Interviewer: A helix-borne phenylalanine stands out at this site on an OmpA family protein from Spirosoma. Our binder is a nanobody, numbered sequentially rather than by an antibody scheme.

The target is: MLIAPKGEPTQLKSIRFAQSKPELLPESQAELDQLLAFMNGNPKAEIELAGHTDNQGNFEENVQLSRLRVEAVKEYLVRNGIAASRVTAKGYGPSRPIASNNHEETRRLNRRVEFTVTKE

The starting design is: EVQLQASGGGFVQPGGSLRLSCAASGSILGIDVVGWFRQAPGKEREFVSAITIGRFPDSYYADSVKGRFTISRDNSKNTVYLQMNSLRAEDTATYYCAPASDLTAKQEYDYWGQGTQVTVSS

Computed backbone of the complex, before any changes:
């Protein structure tokens, strides 16, 4: 069960996408269902889904890829009954790192999806 | 609400150099990225370079300028610079700087000001 304090990003550590694509992989299903259960169990909550990349590759393409990925997560929620107005999807590409991009061991931490409760 | 003003353009021969400045009129709190863009007559505005603001800063470049342009930030002045070396005729454009909180929404850049003209001519 997800516990998400208002205003603090919560990582979705098990959500996976096809390489360089916005398509959700089947192993994402369990965590997508946990997020759905969170939204259903907190009917007044509104969230921002935030997509992030590391610093590798084209800057603008990474912004677009990260946005499309979290839009896919939003689409899953909306298809399963969550009002679209409760979910904002934003792609930040490499602009909000949480670790150094200088070494793979830390750079991989920047490749992530988060959600933040913006209203409850 | 931060306004960014580009300056430092001019006339230069091919192979020459210029340094552009992007000065913030106020606090850059909440700005993730400062980006440089350019627009030549009859063309769409295109991305040139970006620098991220924060604890793990990094710099990004369009393929067309990689190795020739360097973006940097003056920690003390809320100013971002674009050093342009080995300039070519195709670099001729009006250059703009803007904060980027939604990097794919070109409409949010309408407050970029007038920009600064760079002209590379033989």
């Amino acid at each position: 069960m997800l516990i998400a304090p208002k205003g603090e990003p919560t990582q979705l550590k098990s959500i996976r996408f096809a390489q360089s694509k916005p398509e959700l992989l089947p192993e994402s299903q369990a965590e997508l269902d946990q997020l759905l259960a969170f939204m259903n169990g907190n009917p007044k909550a509104e969230i921002e889904l935030a997509g992030h990349t590391d610093n590798q590759g084209n800057f603008e393409e990474n912004v677009q890829l990260s946005r499309l990925r979290v839009e896919a997560v939003k689409e899953y929620l909306v298809r399963n009954g969550i009002a679209a107005s409760r979910v904002t999807a934003k792609g930040y590409g490499p602009s909000r790192p949480i670790a150094s991009n200088n070494h793979e061991e830390t750079r991989r931490l920047n490749r992530r999806v988060e959600f933040t409760v913006t209203k409850e | 609400e931060v306004q960014l003003q580009a300056s430092g353009g001019g006339f230069v021969q091919p192979g020459g150099s210029l340094r552009l400045s992007c000065a913030a009129s106020g606090s850059i709190l909440g700005i993730d990225v400062v980006g440089w863009f350019r627009q030549a007559p009859g063309k769409e505005r295109e991305f040139v370079s970006a620098i991220t603001i924060g604890r793990f800063p990094d710099s990004y470049y369009a393929d067309s300028v990689k190795g020739r342009f360097t973006i940097s930030r003056d920690n003390s002045k809320n100013t971002v610079y674009l050093q342009m070396n080995s300039l070519r005729a195709e670099d001729t454009a009006t250059y703009y700087c803007a904060p980027a909180s939604d990097l794919t929404a070109k409409q949010e850049y309408d407050y970029w000001g007038q920009g600064t003209q760079v002209t590379v001519s033989s």

How do they meet?

Designer: Every structure and outcome here is computed, not measured. The target's Phe59 lies against binder Phe47, Ala50, Tyr60 and Leu103. Along a nearby target loop, binder Val33 and Thr52 meet Ser95, binder Asp32 forms a salt bridge with Arg96, and binder Phe56 covers Pro97 through Ser100.

Interviewer: What do the binder changes Thr52Ile, Ser101Asp and Ala105Gly do in the first trial?

Designer: They are expected to enhance affinity, and this becomes the working design. In CDR2, Ile52 keeps target Ser95 and adds Pro97, a suitably nonpolar partner. In CDR3, Asp101 trades a graze of target Tyr92 for a salt bridge with Lys90, while position 105 makes no lasting contact. Binder Asp32 loses target Arg96. The new contacts plausibly outweigh that loss, though no change is isolated.

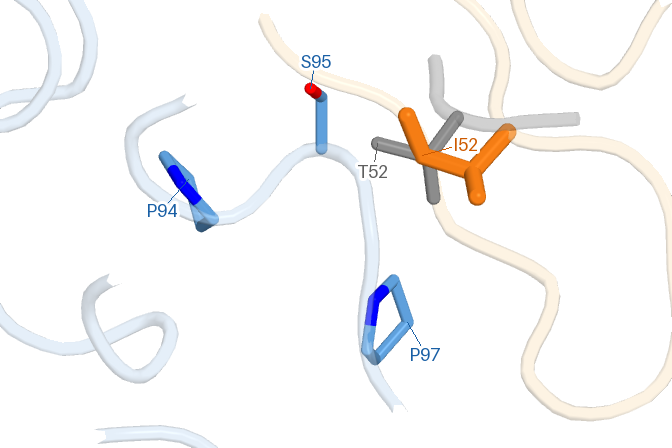
Thr52Ile beside target Pro94, Ser95 and Pro97, with the old side chain gray, the new one orange and target residues blue. These views use one predicted model apiece and draw its polar contacts as dashes; the text goes by what most predictions agree on, which may be fewer bonds.

Interviewer: What about Val33Ile, Phe56Gly and Leu103Val?

Designer: That is a far poorer predicted binder, with no reliable placement. Glycine removes the ring covering target Pro97 through Ser100, and valine shortens the side chain meeting target Phe59. Lost packing is a likely cause, though extra bulk beside target Ser95 could contribute.

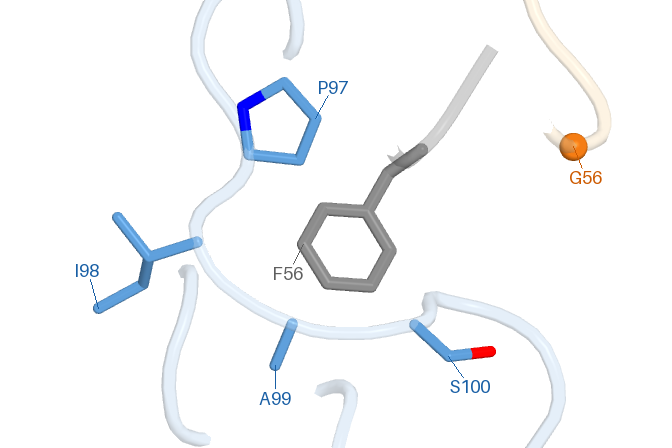
Phe56Gly, overlaid on the earlier pose, with target Pro97, Ile98, Ala99 and Ser100.

Interviewer: And Val33Leu, Asp58Arg and Thr104Phe?

Designer: They are predicted to destabilize the complex greatly. The original residues rest on target Ser95 and skim Asn55 and Val63, respectively. All three replacements are larger and may crowd the interface, but the modelled arrangement is too uncertain to tell.

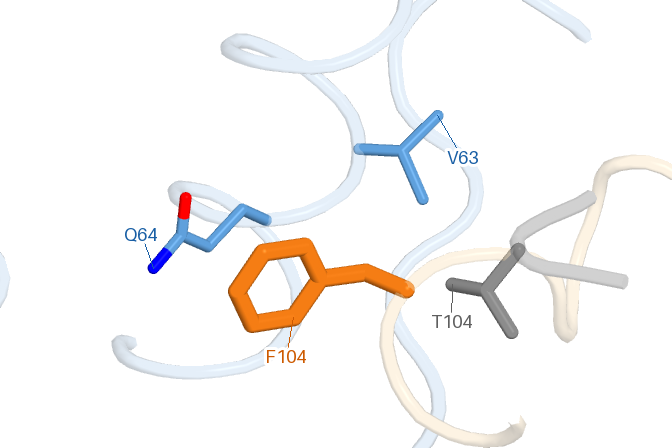
Thr104Phe with target Val63 and Gln64.

Interviewer: How do Ile53Leu, Gln107Lys and Tyr109Phe fare?

Designer: Predicted affinity is essentially unchanged, so the working design stays. None of these CDR2 and CDR3 positions holds a contact with the target before or after, which probably explains the tolerance.

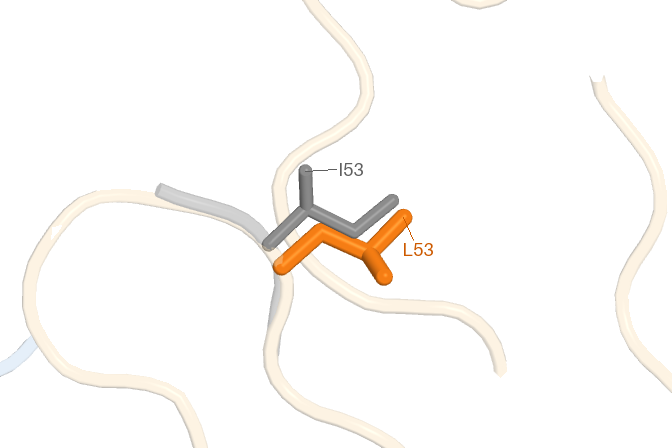
Ile53Leu, with no target residue near enough to draw.

Interviewer: What follows from Val33Leu, Ala100Asp and Asp101Trp?

Designer: They are expected to reduce affinity. Binder position 33 still meets target Ser95, and position 100 still brushes target Arg96, but tryptophan gives up the salt bridge to target Lys90. Binder Asp102 takes over that pairing, apparently without making up for the changes.

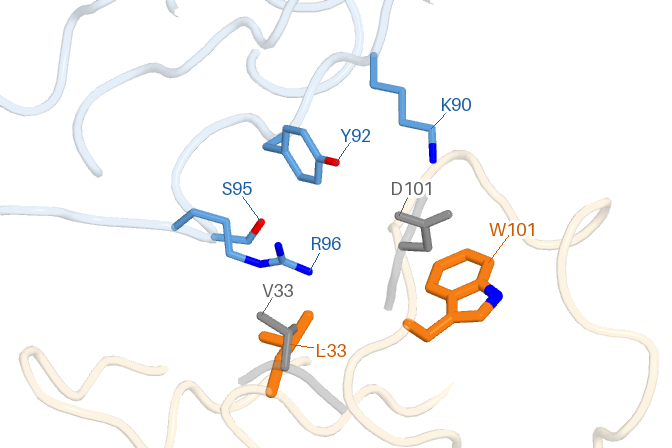
Asp101Trp and Val33Leu with target Lys90, Tyr92, Ser95 and Arg96.

Interviewer: And Ile52Arg, Asp101Leu and Leu103Val?

Designer: The variant is far inferior by the score and has no dependable pose. I infer trouble from putting a charge beside target Pro97, removing the partner of Lys90, or shortening the reach toward Phe59.

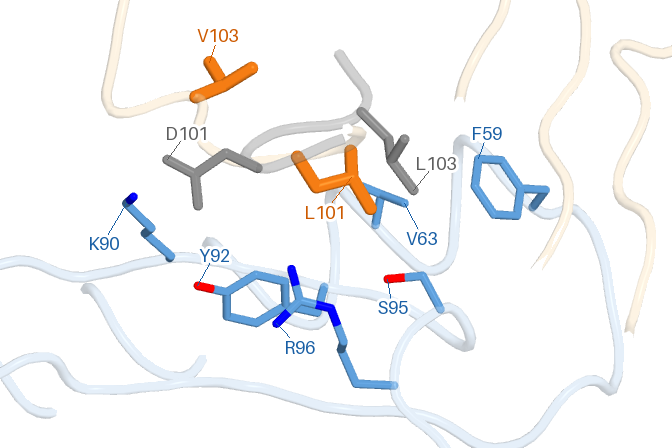
Asp101Leu and Leu103Val, overlaid on the earlier pose, with target Phe59, Val63, Lys90, Tyr92, Ser95 and Arg96.

Interviewer: What of Phe56Tyr, Asp58Ser and Thr104Asn?

Designer: They give a poorer predicted binder. Tyrosine covers the same target stretch as phenylalanine, Ser58 loses a faint touch on target Asn55, and position 104 grazes target Arg67 instead of Val63. These small differences do not clearly explain the result.

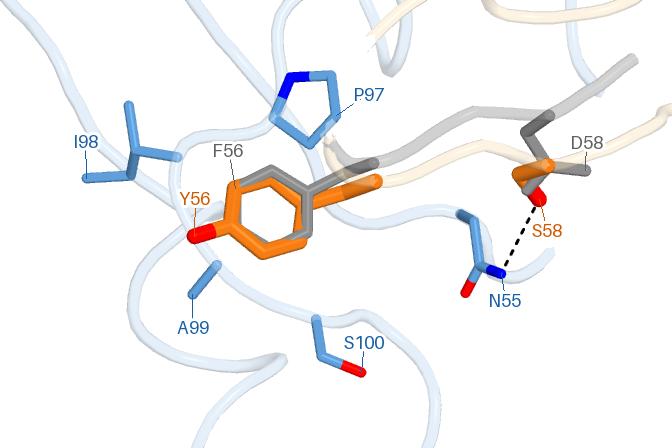
Phe56Tyr and Asp58Ser with target Asn55 and Pro97 through Ser100.

Interviewer: How does the trial of Asp58Asn, Asp101Leu and Leu103Lys turn out?

Designer: Expected affinity falls sharply. The binder shifts, losing the bridge from position 101 to target Lys90 and the packing of position 103 on target Phe59, while Asn58 remains marginal. Lysine probably suits that nonpolar patch poorly. Binder Asp32 regains target Arg96 without rescuing the design.

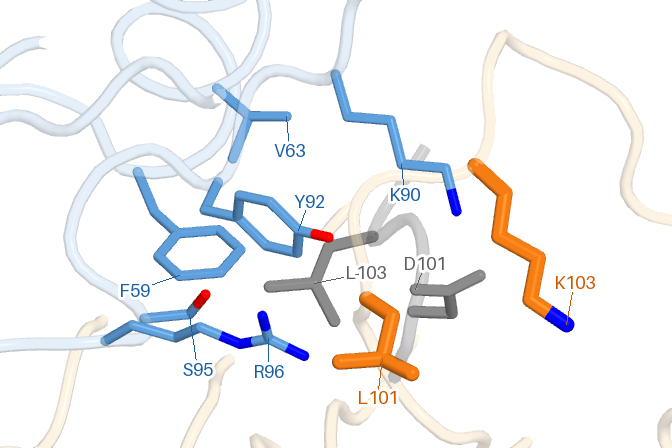
Asp101Leu and Leu103Lys with target Phe59, Val63, Lys90, Tyr92, Ser95 and Arg96.

Interviewer: And Val33Leu, Phe56Leu and Asp101Gly?

Designer: Together they are predicted to destabilize the complex. Leu56 no longer reaches target Ser100, and glycine cannot pair with target Lys90. Those losses seem to outweigh binder Leu33 adding target Phe59 and binder Asp32 recovering its bridge.

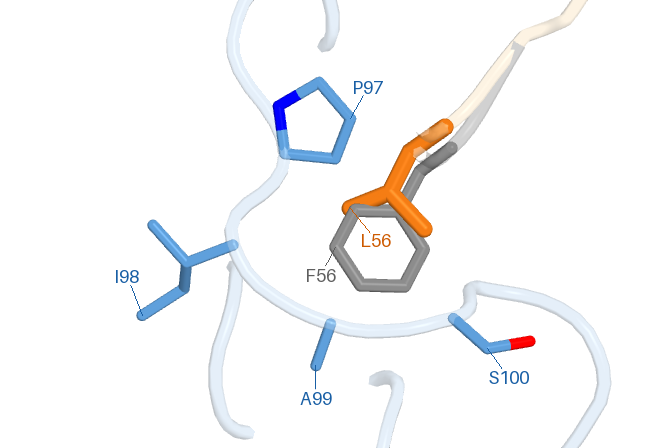
Phe56Leu with target Pro97, Ile98, Ala99 and Ser100.

Interviewer: What about Ile28Leu, Ile53Leu and Leu103Phe?

Designer: This is a better predicted binder, and all three changes enter the working design. Where Leu103 lay against target Phe59, Phe103 also reaches target Val63 and Ser95. A broad aromatic ring suits this largely nonpolar surface. Positions 28 and 53 stay off the interface, but their share of the gain cannot be separated.

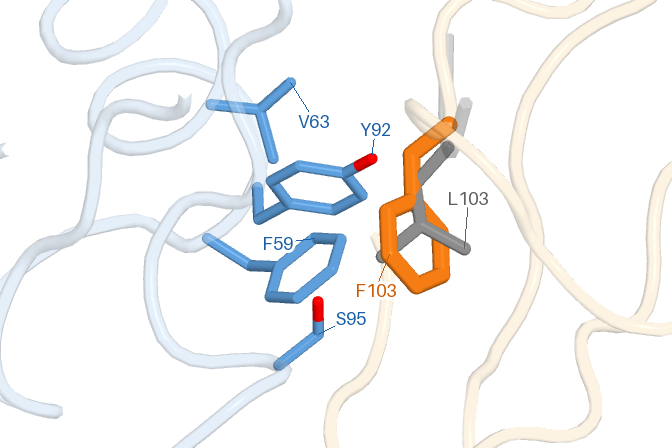
Leu103Phe with target Phe59, Val63, Tyr92 and Ser95.

Interviewer: What happens with Ile52Val, Asp58Tyr and Phe103Leu?

Designer: They are expected to reduce affinity greatly. Val52 keeps target Ser95 and Pro97, and Tyr58 settles against target Asn55, but Leu103 has no stable contact. The working design's hydrogen bond from binder Asp63 to target Asn58 also disappears. Added contacts from binder Asp32 and Val33 apparently cannot compensate.

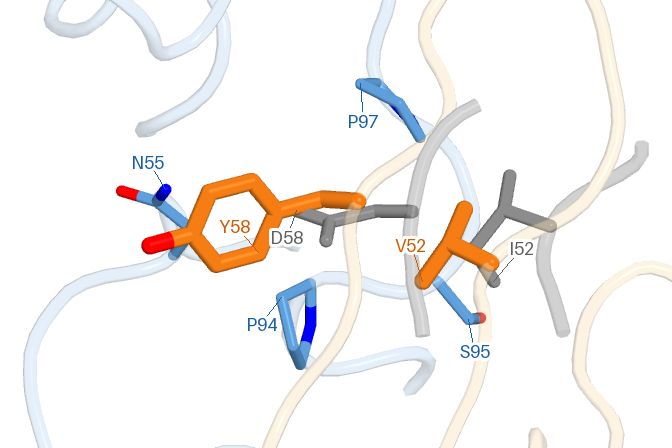
Ile52Val and Asp58Tyr with target Asn55, Pro94, Ser95 and Pro97.

Interviewer: And Asp101Glu, Asp102Glu and Phe103Lys?

Designer: By the score, that variant is inferior. The binder moves, and Lys103 leaves the ring's former patch, merely brushing target Lys90, as does Glu102. Binder Asp63 loses its hydrogen bond, though Asp32 and Ala50 regain contacts. Glu101 keeps its charge yet loses the salt bridge, suggesting that geometry matters too.

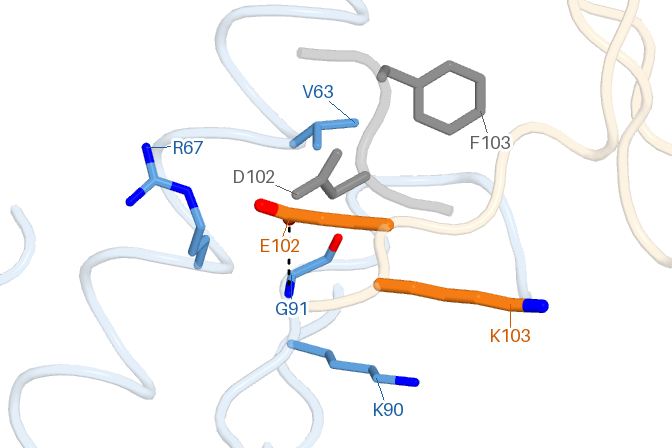
Phe103Lys and Asp102Glu, with the old binder overlaid on the new pose, beside target Val63, Arg67, Lys90 and Gly91.

Interviewer: How about Ile52Thr, Phe56Tyr and Asp102Asn?

Designer: The complex is predicted to be much less stable. Thr52 keeps target Ser95 but loses Pro97, Tyr56 preserves the loop contacts, and position 102 remains unengaged. Again binder Asp63 lets go while Asp32 and Ala50 reconnect. Reduced packing on the proline may contribute, as may tyrosine's added hydroxyl.

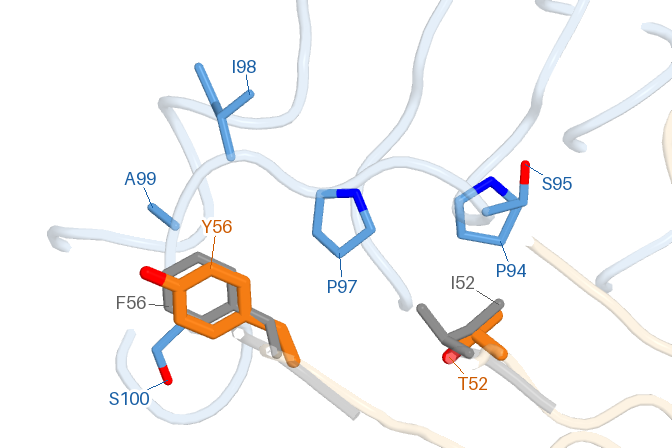
Phe56Tyr and Ile52Thr with target Pro94, Ser95 and Pro97 through Ser100.

Interviewer: What do Val33Glu, Asp58Thr and Asp101Met give?

Designer: A much poorer predicted binder, which cannot be placed with confidence. Methionine removes the charge facing target Lys90, and glutamate may bury one where valine met target Ser95. Threonine's effect near target Asn55 is unclear.

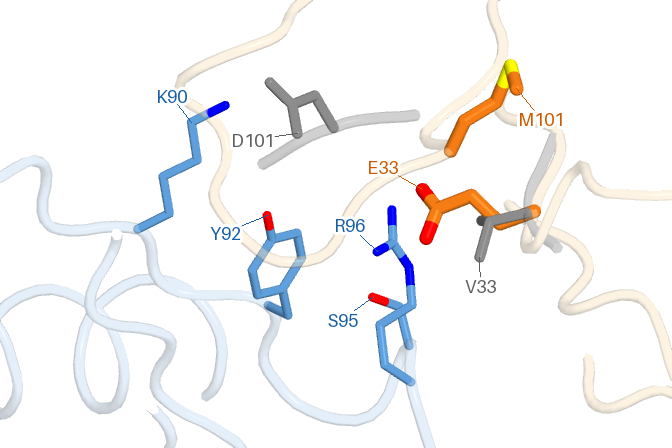
Asp101Met and Val33Glu, overlaid on the earlier pose, with target Lys90, Tyr92, Ser95 and Arg96.

Interviewer: And Phe56Tyr, Asp58Leu and Asp101Ser?

Designer: They are expected to reduce affinity severely, and no trustworthy arrangement emerges. Serine cannot form the salt bridge with target Lys90, while leucine brings a nonpolar group toward the polar target Asn55. Either could matter, as could the hydroxyl at binder position 56.

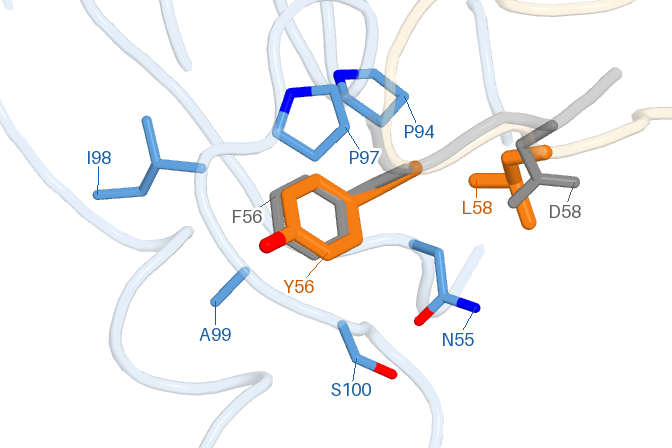
Phe56Tyr and Asp58Leu with target Asn55, Pro94 and Pro97 through Ser100.

Interviewer: Which design comes out best overall?

Designer: The one carrying Ile28Leu, Thr52Ile, Ile53Leu, Ser101Asp, Leu103Phe and Ala105Gly. It is a better predicted binder than the start, with moderate confidence in its interface.

Its sequence is: EVQLQASGGGFVQPGGSLRLSCAASGSLLGIDVVGWFRQAPGKEREFVSAIILGRFPDSYYADSVKGRFTISRDNSKNTVYLQMNSLRAEDTATYYCAPADDFTGKQEYDYWGQGTQVTVSS

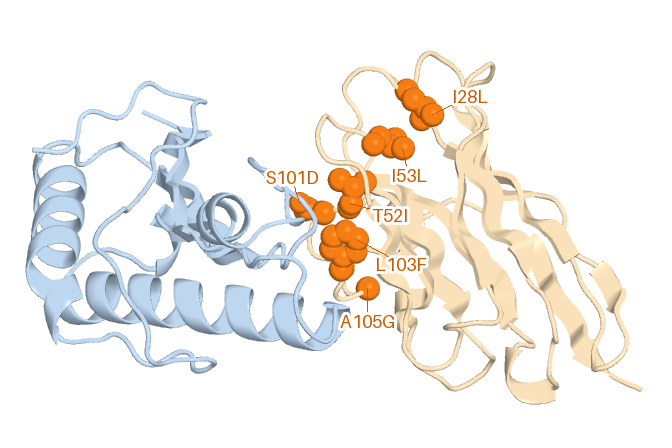
The whole final complex, with the target pale blue, the binder pale orange and side chains differing from the start as orange spheres.

Interviewer: What does this target want from a binder?

Designer: The predictions favor aromatic rings around target Phe59, supplied by binder Phe103 and the framework's Phe47 and Tyr60. Along the target loop from Ser95 to Ser100, they favor nonpolar binder residues: compact Val33, branched Ile52 and aromatic Phe56. Polar links complete the interface, from binder Asp101 to target Lys90, binder Asp63 to target Asn58, and the backbone of binder Ala100 to target Arg96.

They disfavor charges at binder positions 33, 52 and 103, smaller side chains or tyrosine at 56, and replacing Asp101 or the lightly engaged Asp58, although these changes always come with others. The salt bridge from binder Asp32 to target Arg96 appears dispensable, since every variant that restores it is a poorer predicted binder.